# Mutating a minibinder against a bacterial exonuclease domain-containing protein

Target, an exonuclease domain-containing protein from bacteria: MNYLNDYFCIVYAVVDIEATGGNHIKGKIIEIAIYIFDGEKIVNEYSTLVNPEVKIDWYVAKLTGITNKMVAGAPIFSEVAKQIYDLVKGKIFVAHDVDFDYMFLKTELKKAGFDLNEPKVCTIKLSGKVFPEATSYSLGKLSEELGIHIPKEDRHRAGGDALATTKLLGLLLSSEN

Starting binder: QNINFSDFNLDSKEGVRKGILEVWRLLEEGGEVSSDLKRFFRRLQYYADKYGVDLDEVEKKLQ

The predicted pose of the binder on its target:
């Protein structure tokens, strides 16, 4: 806990996404999870499947556990864009390898008429500063080394990855004191 | 799933193809898909798109 966080009311939006591809220009979000973290505890959470309005390839479905049937009943991104924008606006955007999630979300929000322009924190980079002797900065390896546990039912989905990233951020912020 | 992602040269078509084949091999094992495997595959998809590698044309052994 640091004084500057309390004084400036610093709040983090910790985000993870699943997408149809790795290119934020061509790819589409199919799941997003957001934890609102005040530096000590999670104070809000949001998650949704998103109908990408394109076919999800078999290998994406296998790797993410998200099928065409699952997203067929989900909102399209424009239907949830304002809610997502309002959650992340005015907060520090956090993700593990942050440029991936940030650029995907920025691109989808822009198509829906919202301009995401928030400061970013990458938990890979911050982990490199706080734990310079770690053997790996992958989310899975850091979670193992730091004792971060994610419920089994969440491990294939954005919610589980975002929760792990939030727990990691909490440890990183504590270690800076 | 003990993939060392630095072992793959993602700046070439052949490196990307080798990475995809390794992902196909791991998926054939039927184990739990880790967040690290998903992040590696996102990078493969990005570079596959960049270099014109069609993932459906890379041999698939997912059965």
């Amino acid at each position: 806990m640091n004084y500057l966080n309390d004084y400036f009311c610093i709040v983090y939006a910790v985000v993870d996404i699943e997408a149809t591809g790795g290119n934020h220009i061509k790819g589409k979000i199919i799941e997003i999870a957001i934890y609102i973290f005040d530096g000590e505890k999670i104070v809000n959470e949001y998650s949704t499947l998103v109908n990408p309005e394109v076919k999800i390839d078999w290998y994406v479905a296998k790797l993410t556990g998200i099928t065409n049937k699952m997203v067929a009943g989900a909102p399209i991104f424009s239907e949830v864009a304002k809610q997502i924008y309002d959650l992340v606006k005015g907060k520090i955007f956090v993700a593990h390898d942050v440029d991936f999630d940030y650029m995907f979300l920025k691109t989808e929000l822009k198509k829906a008429g919202f301009d995401l322009n928030e400061p970013k924190v990458c938990t890979i980079k911050l982990s490199g500063k706080v734990f310079p002797e770690a053997t790996s900065y992958s989310l899975g390896k850091l979670s193992e080394e730091l004792g971060i546990h994610i419920p089994k039912e969440d491990r294939h989905r954005a919610g589980g990855d975002a929760l792990a990233t939030t727990k990691l951020l909490g440890l990183l912020l504590s270690s800076e004191n | 799933q003990n993939i060392n992602f630095s072992d793959f040269n993602l700046d070439s078509k052949e490196g990307v193809r080798k990475g995809i084949l390794e992902v196909w091999r791991l998926l054939e094992e039927g184990g739990e898909v880790s967040s690290d495997l998903k992040r590696f595959f996102r990078r493969l998809q990005y570079y596959a798109d960049k270099y014109g590698v069609d993932l459906d044309e890379v041999e698939k052994k997912l059965q």

All structures and effects described here come from a prediction model, not from measurement, and real binding may differ.

## Design 1: D to E at position 36

In the binder's second helix, D36 touches target S138 and hydrogen-bonds to it. Replacing it with E is predicted to be neutral, so the starting binder remains the incumbent, the design against which new mutations are judged. E36 keeps the contact but loses the bond, while binder L27 reaches target Y59 and binder E59 bonds to target W58. A longer acid seems tolerable here.

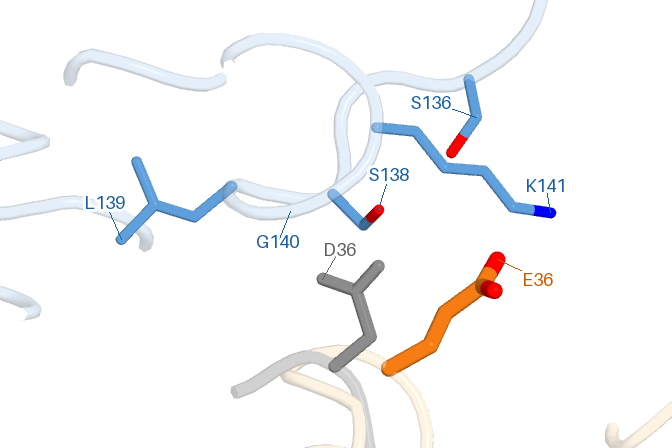
D to E at position 36 beside target S138, L139, G140 and K141, with the old side chain gray, the new one orange and the target's residues blue. Dashes in these pictures mark polar contacts in a single prediction; the description keeps to bonds found in a majority of the models.

## Design 2: G to A at position 19, L to A at position 44

Binder G19, in the first helix, and L44, in the second, have no lasting contact with the target. The double mutant is superior by the score and becomes the incumbent.

Neither alanine reaches the target, but contacts shift elsewhere. Binder L27 meets target Y59, and binder E28 and E59 engage target W58. Binder R42 and Q45 lose hydrogen bonds to the target backbone, and binder L55 leaves target Y59. Alanine favors helices more than glycine does, so a steadier fold is plausible, though neither mutation is tested alone.

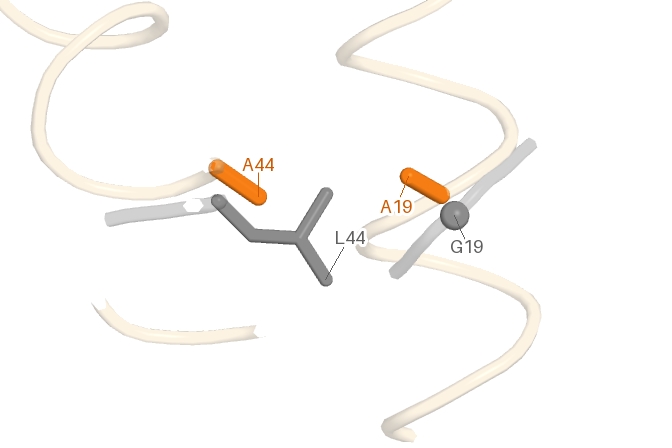
G to A at position 19 and L to A at position 44, with no target residue near enough to draw.

## Design 3: E to K at position 28

E28, in the binder's first helix, rests against target W58. With K here, the binder is more likely to bind, by the model, and the mutation is carried forward. K28 touches the same tryptophan, and binder D49 gains a hydrogen bond to target N23. An electron-rich aromatic ring may prefer a positive neighbor to a negative one.

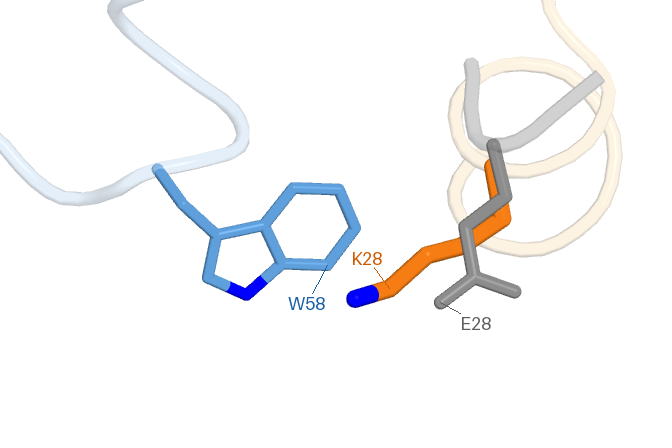
E to K at position 28, next to target W58.

## Design 4: F to W at position 41, Q to Y at position 45

On the second helix, binder F41 lies against target Y59 and L63, and binder Q45 against target G21. Together the mutations are predicted to be deleterious and are discarded.

W41 adds target G21 and V60 to its contacts, and Y45 moves to target G22. However, binder Y46 loses target G22 and N23, and binder R39 loses target D97. The larger rings may crowd the helix away from its other partners.

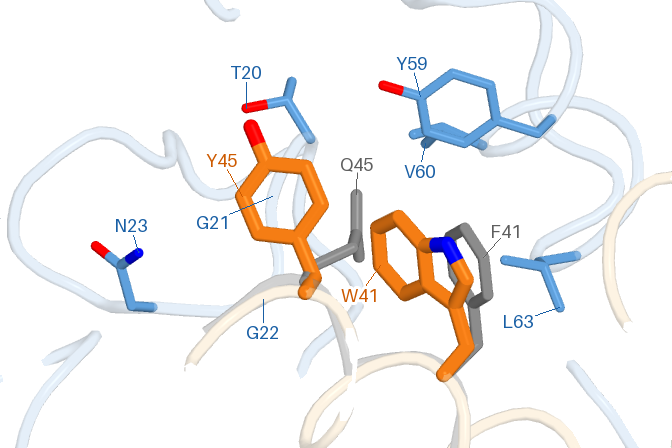
F to W at position 41 and Q to Y at position 45, among target G21, G22, Y59, V60 and L63.

## Design 5: S to D at position 6

S6 sits in the binder's opening loop, clear of the target. The score hardly moves, and the incumbent stands. D6 also makes no contact. Farther away, binder D36 gains bonds to the backbone of target L139 and G140, and other contacts shift, with no apparent net benefit.

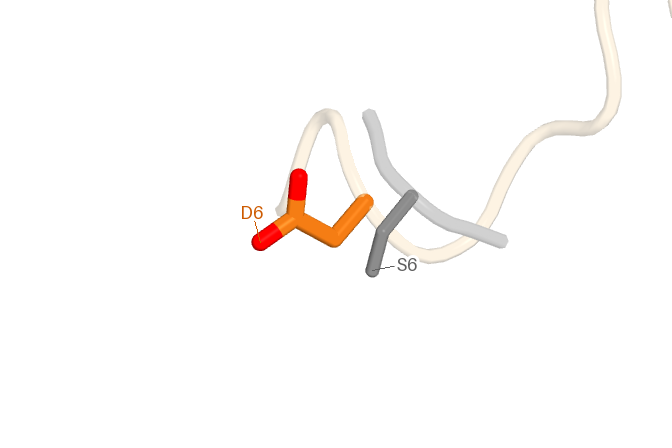
S to D at position 6, with no target residue in drawing range.

## Design 6: W to F at position 24, S to V at position 35, Q to M at position 45, E to D at position 59

Binder W24 touches target W58 and Y59, and binder Q45 touches target G21. Binder S35 hydrogen-bonds to target D161, as does binder E59, in the third helix, to target W58. The combination is predicted to be beneficial, and the new incumbent carries all four mutations.

F24 keeps its aromatic partners, while V35 gives up the bond and only grazes the target. M45 extends to target Y59 and V60, and D59 both bonds to and rests against target W58. Binder D36 also gains bonds to the backbone of target L139 and G140. Flexible, nonpolar methionine plausibly suits its hydrophobic neighbors, but the credit belongs to the group.

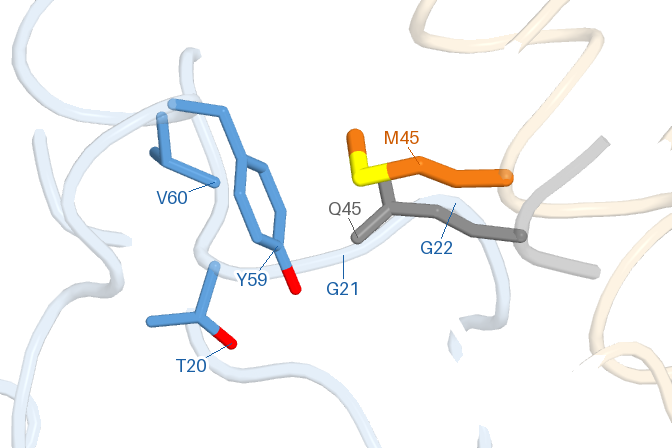
Q to M at position 45, near target G21, Y59 and V60.

## Design 7: D to N at position 11

Binder D11 is a loop residue without a target partner. Removing its charge is predicted to be neutral and is not retained. N11 stays off the interface, and a new salt bridge from binder R42 to target D101 brings no evident advantage.

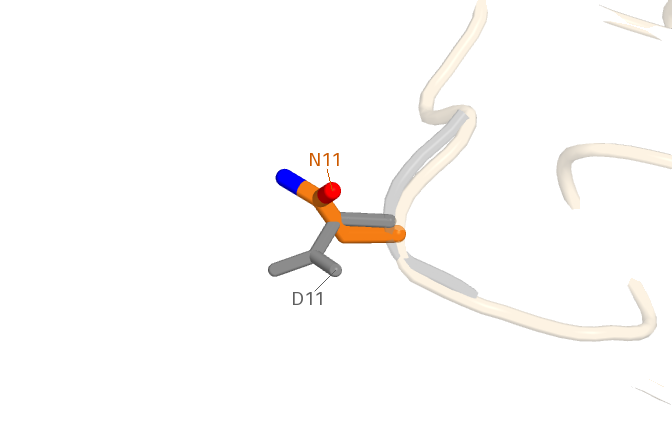
D to N at position 11, with no target residue close enough to show.

## Design 8: F to H at position 24, E to K at position 32, D to Q at position 36, K to V at position 38

Binder F24 contacts target W58 and Y59, and the binder's loop residue E32 pairs with target R155. Binder D36 bonds to target S138 and the backbone of target L139 through K141. Binder K38 forms salt bridges with target E18 and D161 and bonds to the backbone of target H156.

This design is far less likely to bind, by the model, and is dropped. The binder can no longer be placed reliably, so its new contacts are unknown. Losing complementary charges together is a plausible cause.

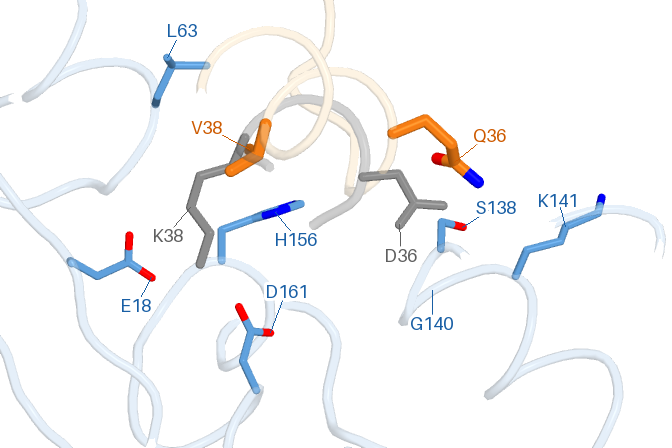
K to V at position 38 and D to Q at position 36, with target E18, S138, G140, H156 and D161.

## Design 9: K to E at position 28, V to S at position 35, M to Q at position 45, D to E at position 59

Binder K28 and D59 engage target W58, binder V35 grazes the region around target D161, and binder M45 spans target G21, Y59 and V60. Restoring the starting residues is inferior by the score, so the incumbent holds.

E28 only brushes target W58, and Q45 keeps target G21 alone. S35 makes little contact, while E59 preserves the interactions of D59. Thinner coverage of the target's hydrophobic patch could explain the decline, in keeping with designs 3 and 6.

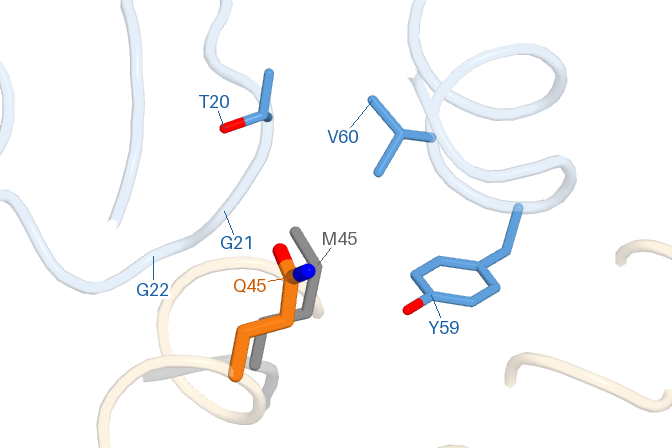
M to Q at position 45, beside target G21, Y59 and V60.

## Design 10: K to L at position 61

K61, in the binder's third helix, does not engage the target. The model finds this design about as likely to bind as the incumbent, which stays. L61 finds no partner either, so its hydrophobicity presumably goes unused.

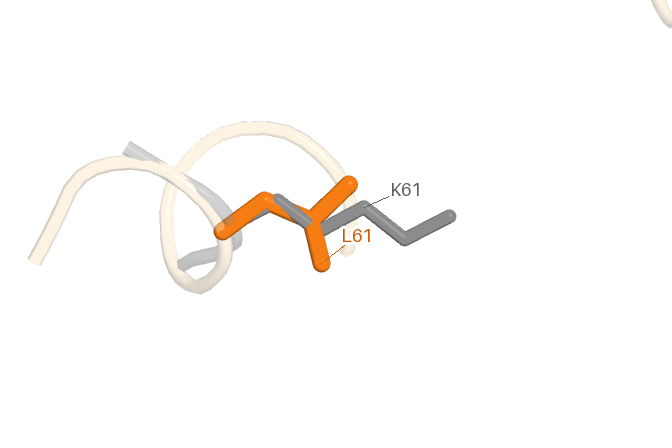
K to L at position 61, with no target residue nearby to draw.

## Design 11: F to E at position 24, L to A at position 27, D to E at position 36, K to F at position 38

Binder F24 and L27 cover target W58 and Y59, with L27 also reaching target K62 and L63. Binder D36 holds the target's S138 to K141 segment, and binder K38 pairs with target E18 and D161.

The set is predicted to be strongly deleterious and is rejected. No trustworthy binding arrangement emerges. Since E36 was tolerated in design 1, suspicion falls more on the removal of hydrophobic bulk and of the lysine's charge.

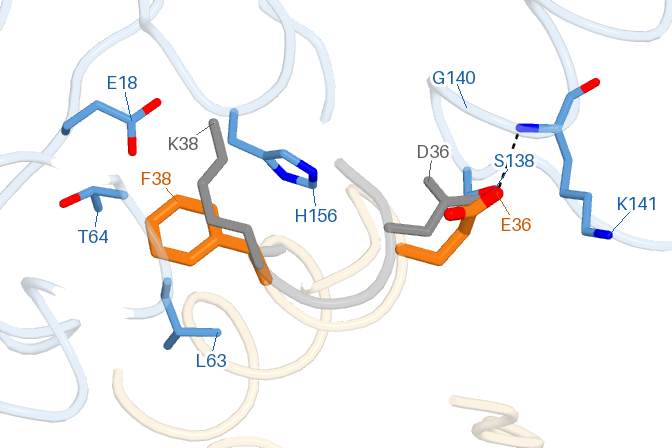
K to F at position 38 and D to E at position 36, with target E18, L63, S138, G140 and H156.

## Design 12: F to L at position 24, E to D at position 32, R to M at position 39, R to Y at position 43

Binder F24 touches target W58 and Y59, and binder E32 pairs with target R155. Binder R39 forms salt bridges with target D16 and D161 and bonds to the backbone of target H96, whereas binder R43 has no partner. By the score, the result is inferior, and nothing is kept.

L24 preserves its contacts, but the shorter D32 loses its bridge, and M39 merely touches target H96. Y43 gains a hydrogen bond to target D97, which apparently cannot offset the lost charge pairs.

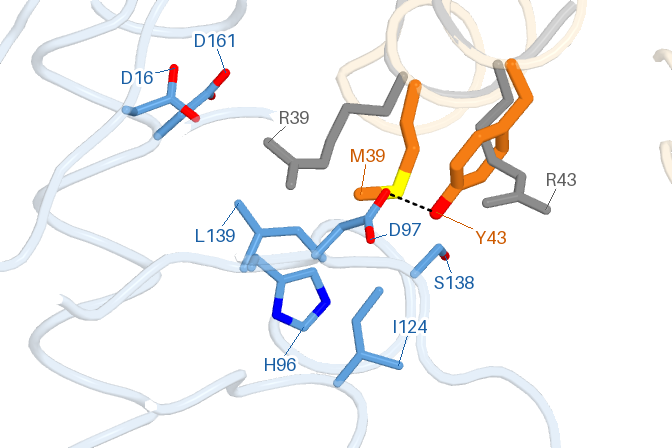
R to M at position 39 and R to Y at position 43, near target D16, H96, D97 and D161.

## Design 13: K to E at position 38

Besides pairing with target E18 and D161, binder K38 lies along target L63, T64 and H156. Reversing its charge makes binding less likely, by the model, and the lysine stays.

E38 retains contact with target L63 but sits close to both acids, probably turning attraction into repulsion. This single mutation supports the idea that losing K38 contributes to the outcomes of designs 8 and 11.

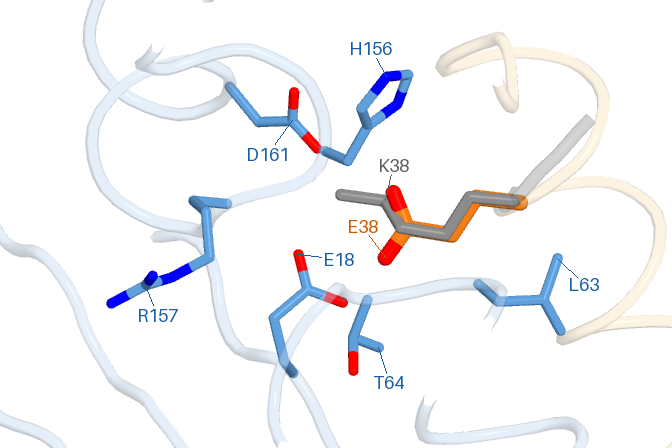
K to E at position 38, facing target E18, L63, H156 and D161.

## Design 14: N to D at position 9

N9 belongs to the binder's opening loop and lacks target contacts. The predicted effect is neutral, leaving the incumbent in place. D9 is also unpaired, suggesting that charge matters little here.

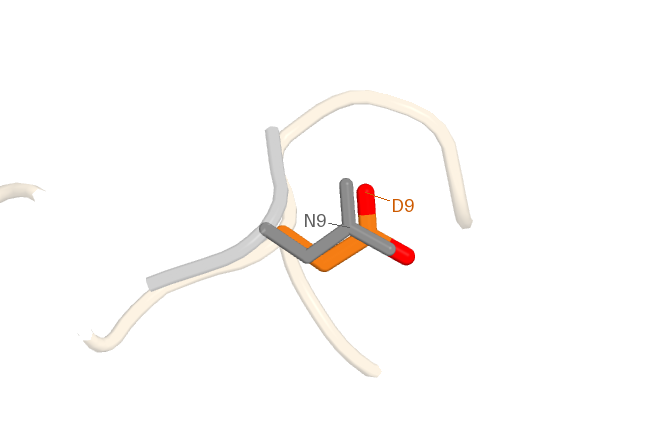
N to D at position 9, with no target residue close enough to include.

## Design 15: I to F at position 3

Near the binder's N terminus, I3 stays clear of the target. The mutant is comparable by the score and is not adopted. F3 does not reach the interface, and an added contact between binder V33 and target H156 makes no evident difference.

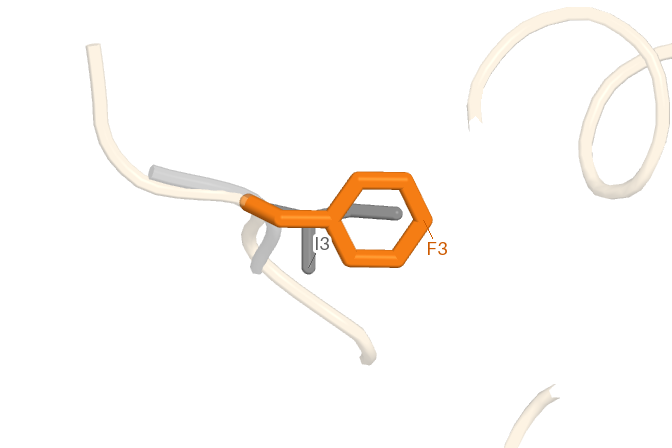
I to F at position 3, with no target residue within drawing distance.

## Design 16: L to I at position 27, R to H at position 39, Y to R at position 46, D to G at position 49

Binder L27 touches target W58, Y59, K62 and L63, and binder R39 pairs with target D16 and D161. Binder Y46 rests on target G22, while binder D49 bonds to target N23 and pairs with target K26. These mutations are predicted to be deleterious as a group and are set aside.

I27 and R46 keep their predecessors' partners, but H39 touches only target L139, and G49 touches nothing. The lost salt bridges are the likeliest explanation, and glycine may also loosen the helix.

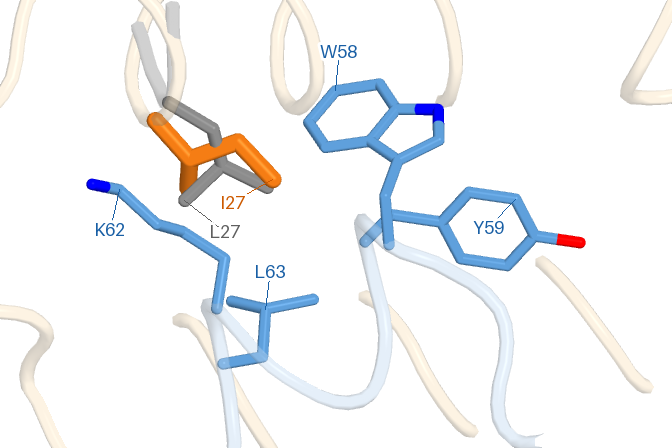
L to I at position 27, against target W58, Y59, K62 and L63.

## Design 17: L to I at position 27, D to Y at position 36

Binder L27 spans the patch from target W58 to L63, and binder D36 bonds to target S138 and the adjoining backbone. The pair is far inferior by the score and does not replace the incumbent.

I27 loses target Y59 and K62, and Y36 just skims target S138. Because I27 kept its contacts in design 16, the tyrosine is the stronger suspect. A bulky ring is probably a poor substitute for a carboxylate accepting backbone hydrogen bonds.

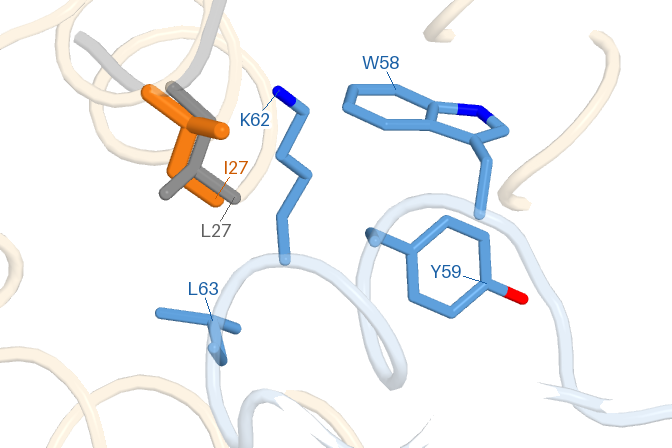
L to I at position 27, shown with target W58, Y59, K62 and L63.

## Design 18: L to V at position 27, D to Q at position 36, F to Y at position 41, Y to G at position 46

Binder L27 and F41 share target Y59 and L63, binder D36 grips the segment beginning at target S138, and binder Y46 touches target G22. The model rates this design much less likely to bind, and the incumbent is unchanged.

V27 loses target Y59, Q36 has no lasting contact, and G46 makes only a faint one. Y41 keeps its partners and adds a bond to the backbone of target T20. As in design 17, the large decline accompanies loss of the acid at position 36, though other mutations could contribute.

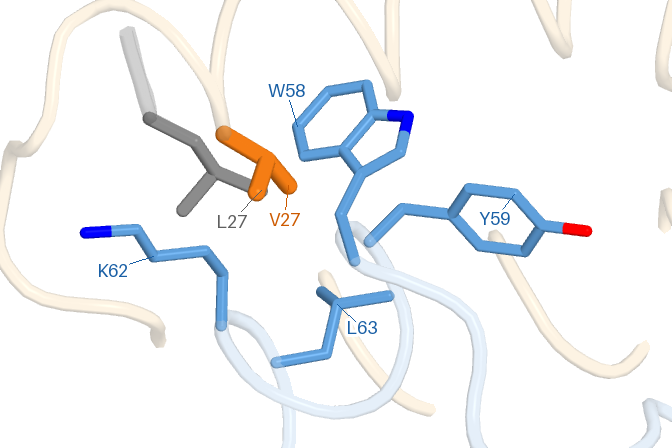
L to V at position 27, beside target W58, Y59, K62 and L63.

## What the predictions favor for this target

The best binder is design 6, which combines the mutations of designs 2, 3 and 6. It is far superior to the start by the score, with a confidently predicted interface.

Final binder: QNINFSDFNLDSKEGVRKAILEVFRLLKEGGEVSVDLKRFFRRAMYYADKYGVDLDEVDKKLQ

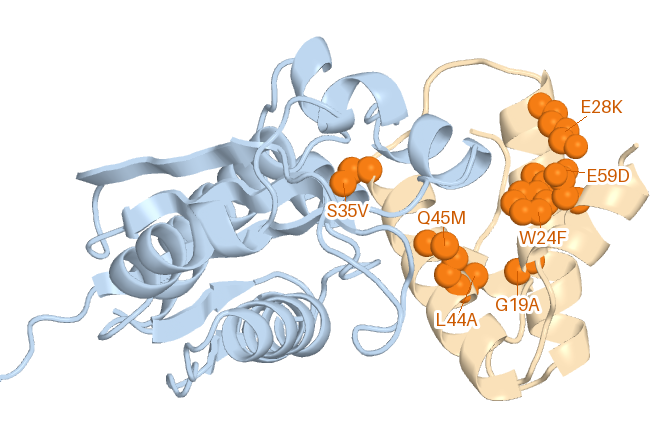
The whole final complex, with the target pale blue, the binder pale orange and side chains that differ from the start as orange spheres.

The predictions favor nonpolar coverage of target W58, Y59, V60 and L63, supplied by binder F24, L27, V33, L37, F41, M45 and L55. Binder K28 and D59 add contacts to target W58. Bigger is not necessarily better, since W41 and Y45 together are predicted to be deleterious.

They also favor matched charges: binder K38 and R39 against target D16, E18 and D161, binder E32 against target R155, and binder D49 against target K26. Position 36 appears to want an acid beside target S138 to K141. Of these positions, only 38 shows a penalty in isolation, so the case for the others rests on grouped mutations.

Away from the interface, A19 and A44 are favored as a pair, while the mutations tried at binder positions 3, 6, 9, 11 and 61 offer no predicted gain. The changes to avoid are an acid at binder position 38, combinations that remove the acid at 36 or strip away salt bridges, and combinations that trim hydrophobic bulk at 27.